# Nanobody mutations at a charged, largely helical site on a GGDEF domain protein

An arginine projected from a helix in the middle of the target site, with glutamates and small hydrophobic patches around it. The target was a GGDEF domain-containing protein from an unclassified member of the candidate division Zixibacteria, and the sequence used may represent just one of its domains. The binder was a 115-residue nanobody. All structures and outcomes here were computed, and none was tested experimentally.

Target sequence: MAELDLKTPFKEEIENLNSLFTSHQTFGLRALQELKRAERYSEFVSLILIDLEKGLGVLSKKQKQAFLAYDWEKDVYDLVKKEVRQTDVISGFENKKMALLLTETSQDGAKALAKRLSEEILLHLAAERKKLLDPRTLMKIVSFPDKEKGKEKFLSVVETLRANRFTLSRRDK

Starting nanobody: QVQLQESGGGLVQAGGSLRLSCAVSGITFSDYHMYWYRQAPGKQRELVAIIYSDGLTLYADSAKGRFTISRDNTKNTVYLQMDNLKPEDTAVYYCNAFKIMDDYWGQGTQVTVSS

Predicted structure:
């Protein structure tokens, strides 16, 4: 059984295509497409939303601004890139949030990844900043299928991501 | 069948060294990130070190400067070199192979550091 390896000769083309989804709006459209595919083929799909601001818990506005002035978005993005597959899609950071679209990934698989990413992020932080971060609120996971309201929760996350792009520059109609 | 087998644990005096090994079979080893975790009695299991499939490493603060993780993809083996051991390093050490949807664990090897 011969395995066709397309990764090396097409890696740049795949990375360029994935860059089309770095905005939250285009990521959201891609996520809707994958939800439809998962429904059609009875497959799993999961989203992980990484929220750097929410992971700080209850801090003053000044404390949050001081922590978020630390330029850790690149480090988090690089850690995520190491863990995801080329068939997965990742957004850039907008408003201190980043999203992962995990194809063919159950809720349990998404939870395992989120736990690993939280551990890795904590290892990257200086000790004084680790005390300020709550990894339990850093990440939100939604999966399809799920027992209750999985599709609704998935769509809610997608709409949150999409709404940020058109709030200021577009007519509502 | 996927198997992860740790070895190299044992009793060592403080200040001493140990080298843990984890031999892996049943997977394409070079595709996996390899982790060492440890669990001391009465404590939660904690991450010690990572070596990614691309060879980059990451260490917990308690391990930095004393422990070195490495991998040999031709032998399907990950190593943890532990130097200047302290009694607080006493724990069961676990090898783990991970990528999305694949999460495989060894049974652990005991490390005991006497004062």
């Amino acid at each position: 059984m011969a395995e066709l390896d397309l990764k090396t000769p097409f890696k740049e083309e795949i990375e360029n295509l994935n860059s089309l989804f770095t905005s939250h709006q285009t990521f959201g459209l891609r996520a809707l497409q994958e939800l439809k595919r998962a429904e059609r083929y009875s497959e799993f799909v999961s989203l992980i939303l990484i929220d750097l601001e929410k992971g700080l818990g209850v801090l003053s506005k000044k404390q949050k601004q001081a922590f978020l002035a630390y330029d850790w978005e690149k480090d988090v993005y690089d850690l995520v890139k190491k863990e995801v597959r080329q068939t997965d899609v990742i957004s850039g950071f907008e408003n201190k949030k980043m999203a992962l679209l995990l194809t063919e990934t159950s809720q349990d698989g998404a939870k395992a990844l989120a736990k690993r990413l939280s551990e890795e992020i904590l290892l990257h932080l200086a000790a004084e900043r680790k005390k300020l971060l709550d990894p339990r609120t850093l990440m939100k996971i939604v999966s399809f299928p799920d027992k209750e309201k999985g599709k609704e929760k998935f769509l809610s996350v997608v709409e949150t991501l999409r709404a940020n792009r058109f709030t200021l520059s577009r007519r509502d109609k | 069948q996927v198997q992860l087998q740790e070895s190299g644990g044992g009793l060592v005096q403080a200040g001493g060294s140990l080298r843990l090994s984890c031999a892996v079979s049943g997977i394409t080893f070079s595709d996996y990130h390899m982790y060492w975790y440890r669990q001391a009695p009465g404590k939660q299991r904690e991450l010690v070190a990572i070596i990614y499939s691309d060879g980059l490493t990451l260490y917990a603060d308690s391990a930095k400067g004393r422990f070195t993780i490495s991998r040999d993809n031709t032998k399907n083996t990950v190593y943890l070199q532990m130097d200047n051991l302290k009694p607080e390093d006493t724990a069961v050490y676990y090898c783990n192979a991970f990528k999305i949807m694949d999460d495989y664990w060894g049974q652990g090897t005991q490390v005991t550091v006497s004062s």

Residues were numbered sequentially along each chain, without an antibody numbering scheme. In the starting model, the nanobody's CDR3 lay across the arginine, target R116, and reached the loops bearing target R85 and T105. CDR1 and CDR2 faced target K82, E83 and E120, while framework residues met target E119, L123 and K130. Each variant carried one nanobody mutation and was compared with the template, meaning the best design up to that point.

## Y to F at position 35

Changing Y to F at position 35, in CDR1, made predicted affinity fall sharply. The tyrosine had rested against target R116 and formed hydrogen bonds with target E83 and E120, whereas the variant could not be placed reliably. Phenylalanine keeps the ring and lacks only the hydroxyl, which suggested that this group mattered between the acidic side chains.

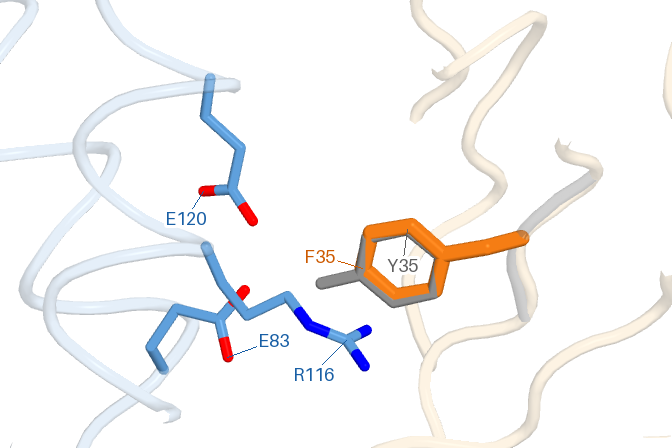
Y to F at position 35, overlaid on the template pose near target E83, R116 and E120, with the old side chain gray, the new one orange and target residues blue. Each close-up shows one of several predicted models, with close polar atoms joined by dashes; only those that persist from model to model count as bonds in the text.

## L to D at position 58

The mutation L to D at position 58, in CDR2, was predicted to be very harmful. The leucine had nestled against target L123 and H124, and no dependable binding geometry emerged with aspartate. A carboxylate probably suited this hydrophobic patch poorly, especially with target E120 nearby.

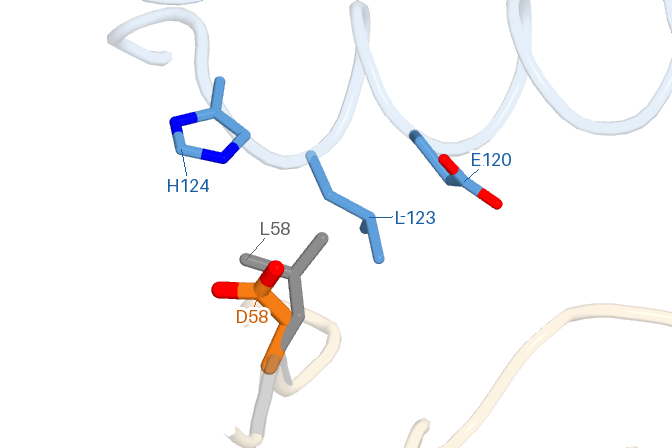
L to D at position 58, overlaid on the template pose near target E120, L123 and H124.

## H to E at position 33

With H to E at position 33, in CDR1, predicted affinity dropped steeply. The histidine had made a hydrogen bond to the backbone of target K82, but the variant's placement was uncertain. Glutamate cannot normally donate a hydrogen bond, and it may also have been repelled by target E83.

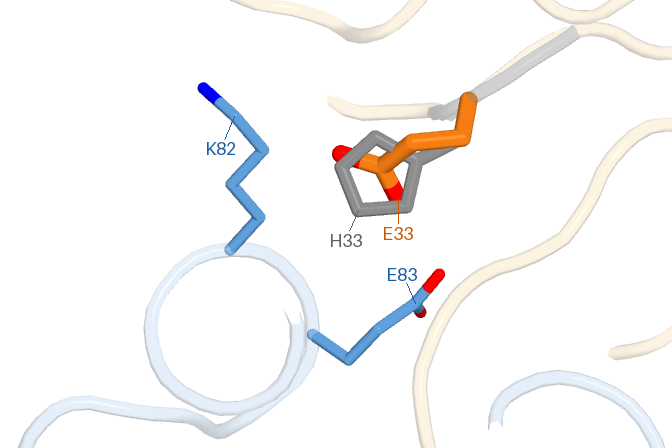
H to E at position 33, overlaid on the template pose near target K82 and E83.

## F to S at position 98

A large fall in predicted affinity followed F to S at position 98, in CDR3. The phenyl ring had covered target A112, L113 and R116, and the serine variant found no reliable pose. Such a small, polar side chain presumably left that surface exposed.

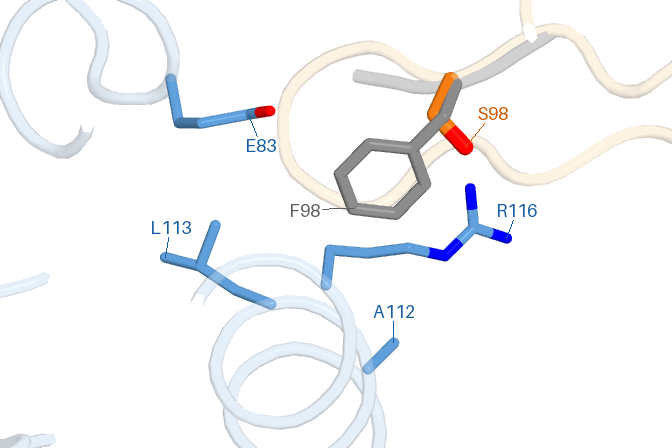
F to S at position 98, overlaid on the template pose near target E83, A112, L113 and R116.

## I to K at position 100

Substituting I to K at position 100, also in CDR3, was predicted to be harmful. The isoleucine had lain against target R85 and L113. Lysine still touched R85, formed a salt bridge with target D88 and made a hydrogen bond to target T105, but it lost L113 and brought its positive charge close to that of R85. The new polar contacts apparently did not repay these costs.

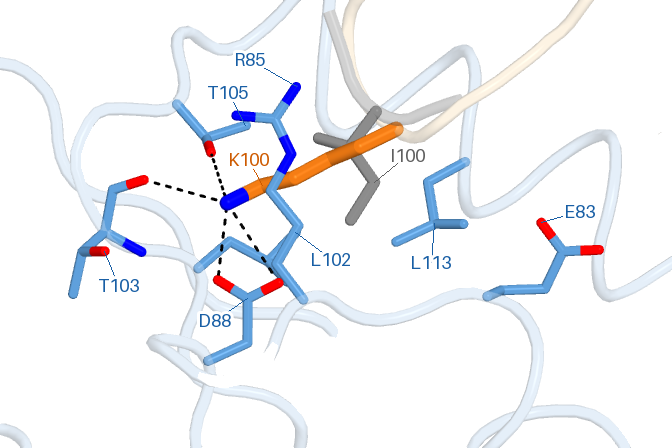
I to K at position 100, with target R85, D88, T105 and L113.

## I to T at position 100

Predicted affinity fell heavily with I to T at position 100. The contacts with target R85 and L113 gave way to a complex too uncertain to interpret. Threonine is branched like isoleucine but shorter and more polar, so branching alone seemed insufficient.

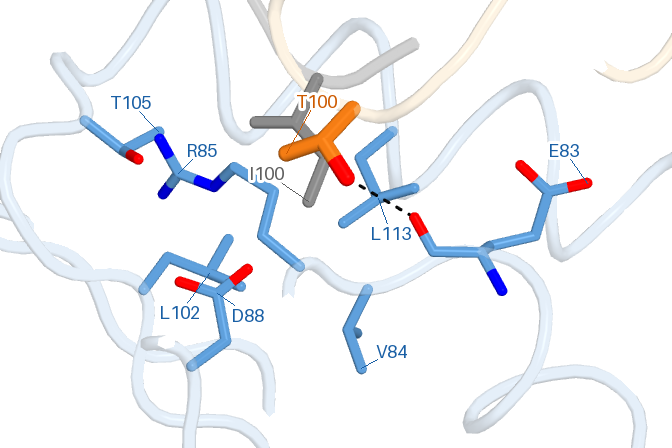
I to T at position 100, with target V84, R85, D88 and L113.

## I to Q at position 100

The change I to Q at position 100 was predicted to be strongly harmful. Glutamine stayed against target R85 and formed hydrogen bonds with target D88 and the backbone of target E83, but no longer touched target L113. Together, the substitutions here suggested that hydrophobic contact with L113 was worth more than added polar bonds.

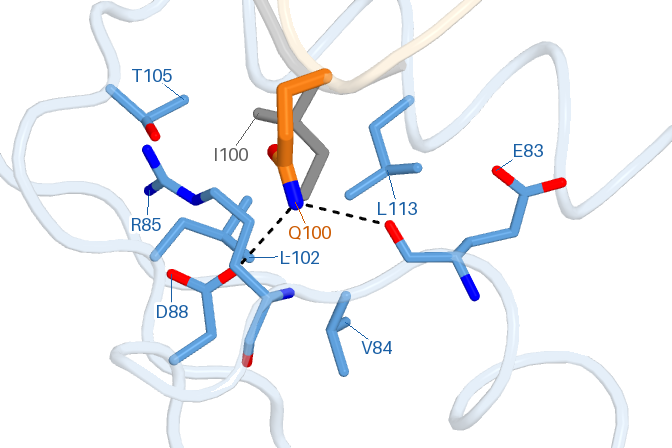
I to Q at position 100, with target E83, R85, D88 and L113.

## Y to N at position 35

For Y to N at position 35, the fall in predicted affinity was large. The model could not settle on a pose. Asparagine can form hydrogen bonds, but it was probably too short to reach target E83 and E120 and had no ring to lay against target R116. Read alongside the phenylalanine variant, this pointed to a need for both reach and a polar tip.

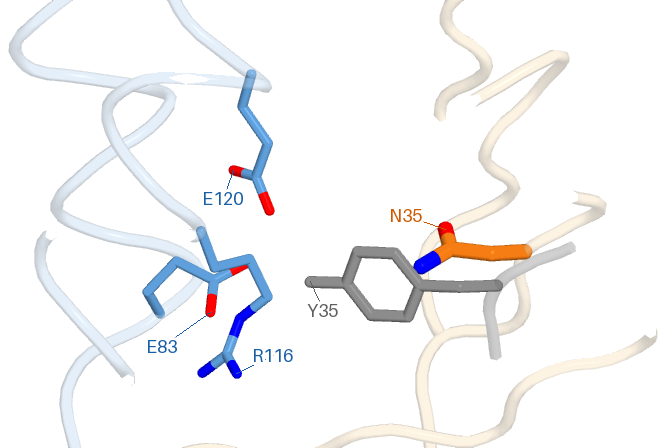
Y to N at position 35, with target E83, R116 and E120.

## D to Y at position 103

Introducing D to Y at position 103, in CDR3, was predicted to be severely harmful. The aspartate had formed a salt bridge with target R116, and the variant had no trustworthy pose. The bulky ring may have been unable to fit beside the arginine while preserving a polar contact with it.

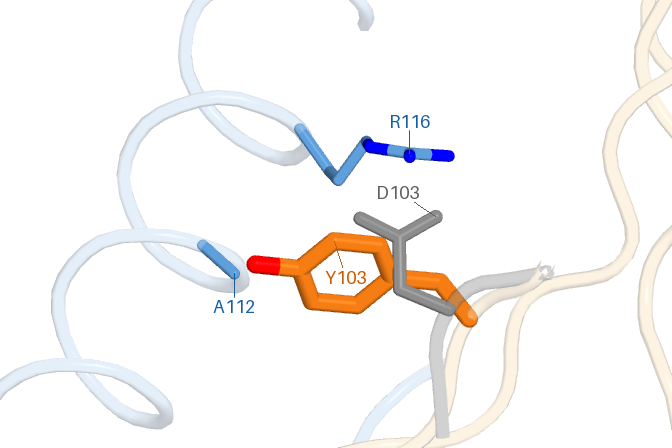
D to Y at position 103, overlaid on the template pose near target A112 and R116.

## Y to R at position 59

Predicted affinity was essentially unchanged by Y to R at position 59, in CDR2. Both side chains only grazed target L123, which probably explained why an added charge mattered so little. The template kept its tyrosine.

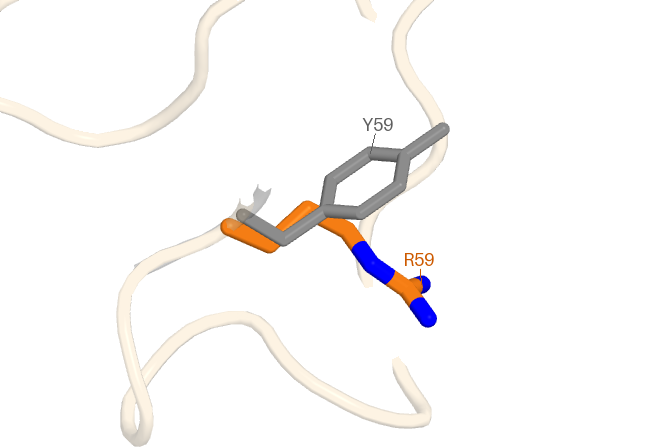
Y to R at position 59, with no target residue close enough to be drawn.

## N to E at position 96

The mutation N to E at position 96, in CDR3, sent predicted affinity far lower. The asparagine had formed a hydrogen bond with target R116, and the variant could not be positioned with confidence. Although glutamate might have paired with the arginine, its extra length or its charge may have been hard to accommodate near nanobody D103 and the target's glutamates.

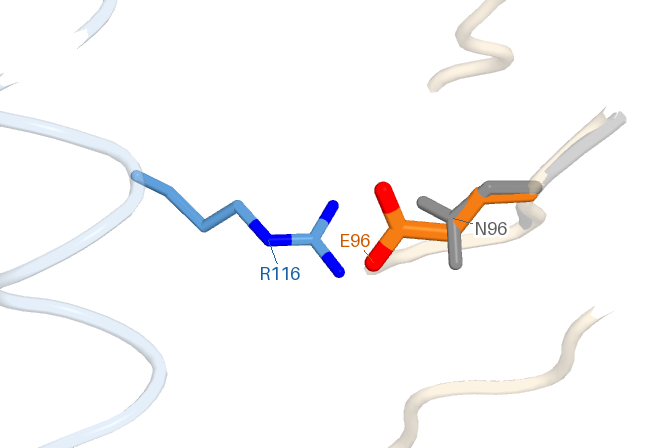
N to E at position 96, overlaid on the template pose near target R116.

## Y to N at position 52

In CDR2, Y to N at position 52 was predicted to be highly harmful. The tyrosine had leaned against target K82 and E120 and made a hydrogen bond to the latter. No reliable complex was obtained with asparagine, which perhaps offered too little nonpolar surface to the lysine's hydrocarbon chain.

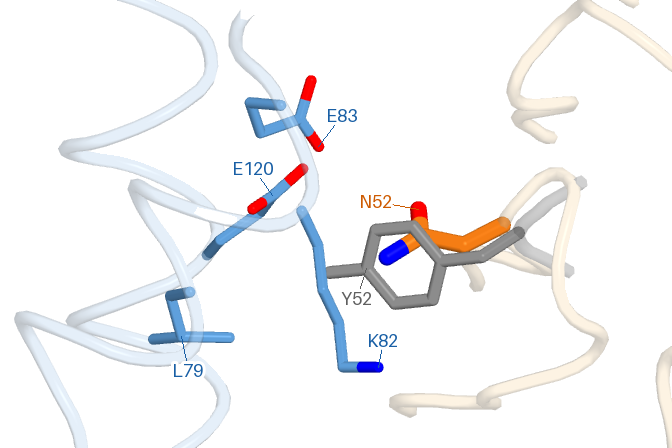
Y to N at position 52, with target L79, K82, E83 and E120.

## Y to F at position 59

Changing Y to F at position 59 was predicted to be harmless, though without benefit. Phenylalanine brushed target L123 as lightly as tyrosine had, consistent with a position at the margin of the interface. The starting design remained the template.

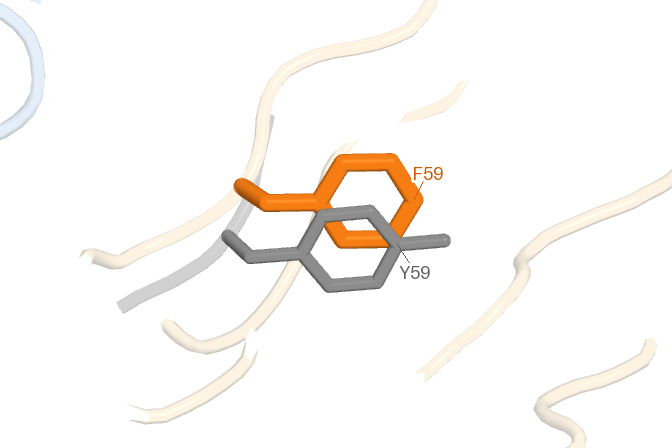
Y to F at position 59, with no target residue near enough to appear.

## D to N at position 103

Predicted affinity rose with D to N at position 103. The salt bridge to target R116 became a hydrogen bond. Elsewhere, nanobody L47 gained contact with target E119, and nanobody D61 formed a hydrogen bond with the backbone of target A127. Unlike tyrosine, asparagine preserved the size of aspartate, and shedding a negative charge may have helped near a glutamate-rich surface, although the contacts did not establish the cause. This variant became the template.

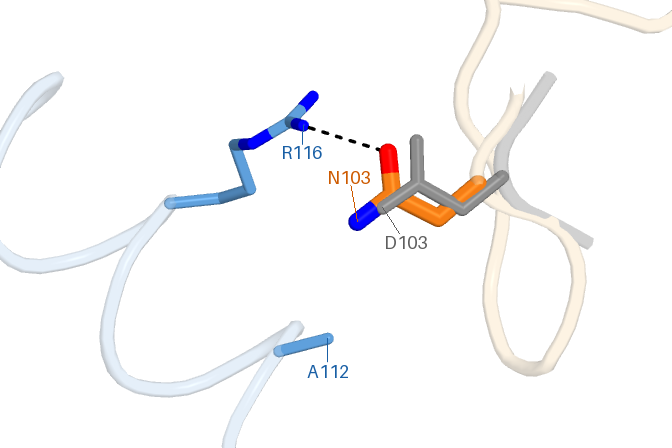
D to N at position 103, with target A112 and R116.

## Y to L at position 52

On the new template, Y to L at position 52 left predicted affinity about level. Leucine stayed against target K82 but lost touch with target E120, which nanobody L58 now contacted. Nanobody H33 took over from Y35 in hydrogen bonding to target E83, and the bond from nanobody D61 to target A127 disappeared. Given the asparagine result, nonpolar bulk against K82 seemed more important here than the hydroxyl, with neighbors possibly compensating. The mutation was not carried forward.

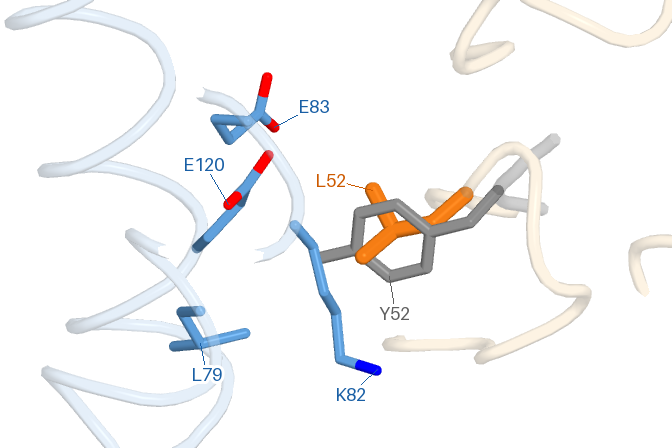
Y to L at position 52, with target L79, K82, E83 and E120.

## F to H at position 98

The substitution F to H at position 98 was predicted to be very harmful. In this template the phenylalanine touched target E83 as well as A112, L113 and R116, while the histidine variant yielded only an uncertain pose. As with serine, a smaller and more polar side chain appeared inadequate, even when it was aromatic.

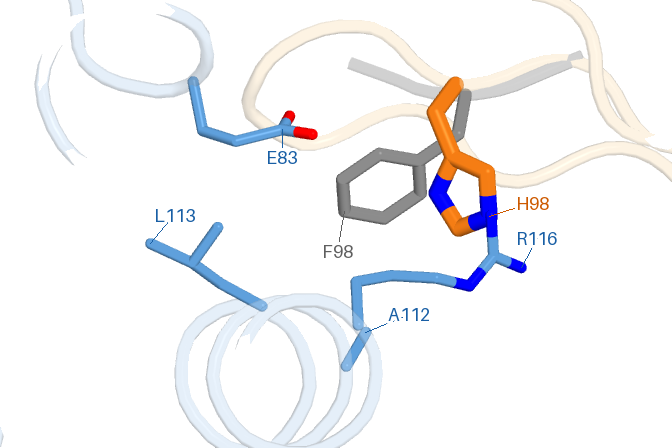
F to H at position 98, overlaid on the template pose near target E83, A112, L113 and R116.

## L to S at position 56

In CDR2, L to S at position 56 was predicted to be helpful. The leucine had made only glancing contact with target K82, whereas serine formed a hydrogen bond with it. A small hydroxyl probably suited the lysine's charged end better than an underused hydrophobic group. The mutation was retained.

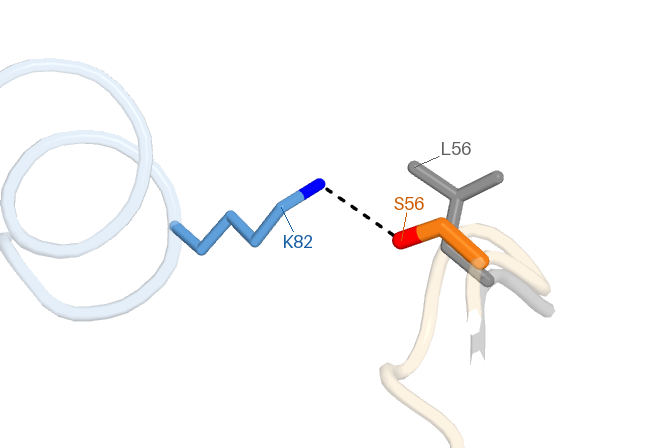
L to S at position 56, with target K82.

## The final design

The best design overall combined D to N at position 103 with L to S at position 56. Its predicted affinity exceeded that of the starting nanobody, and its interface was modelled with confidence.

Final nanobody: QVQLQESGGGLVQAGGSLRLSCAVSGITFSDYHMYWYRQAPGKQRELVAIIYSDGSTLYADSAKGRFTISRDNTKNTVYLQMDNLKPEDTAVYYCNAFKIMDNYWGQGTQVTVSS

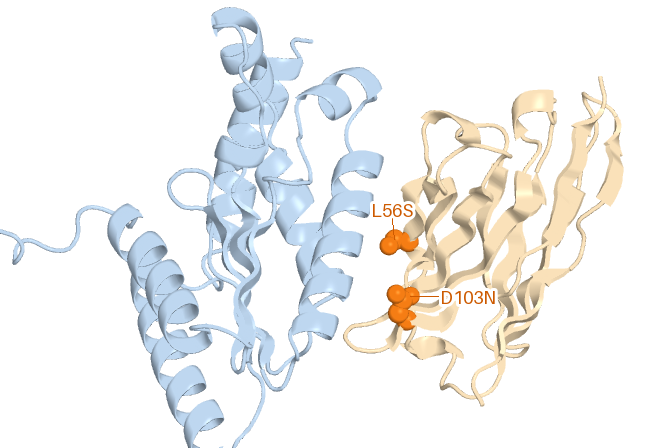
The final complex, with the target pale blue, the nanobody pale orange and the side chains that differ from the start shown as orange spheres.

## What the target wants from a binder

Around target R116, the predictions favored a large hydrophobic ring at nanobody position 98 and small, neutral amides at 96 and 103. They favored tyrosine at 35 to reach target E83 and E120, and histidine over glutamate at 33. Hydrophobic side chains were preferred at 100, against target L113, and at 58, against target L123 and H124. Beside target K82, position 52 accepted tyrosine or leucine, and 56 did better with a small hydrogen-bonding group. Position 59 tolerated both substitutions tried. Nanobody Y37, L47, I50, D54, D61 and M101 also made contacts, but their preferences were not tested.

The predictions argued against adding acidic residues at 33, 58 or 96, placing a bulky ring at 103, removing the hydroxyl or the reach of 35, and putting polar side chains in place of the nonpolar surface at 52, 98 or 100. Despite the site's many charges, new polar bonds were favored where they replaced a marginal contact, and disfavored where they cost established hydrophobic packing.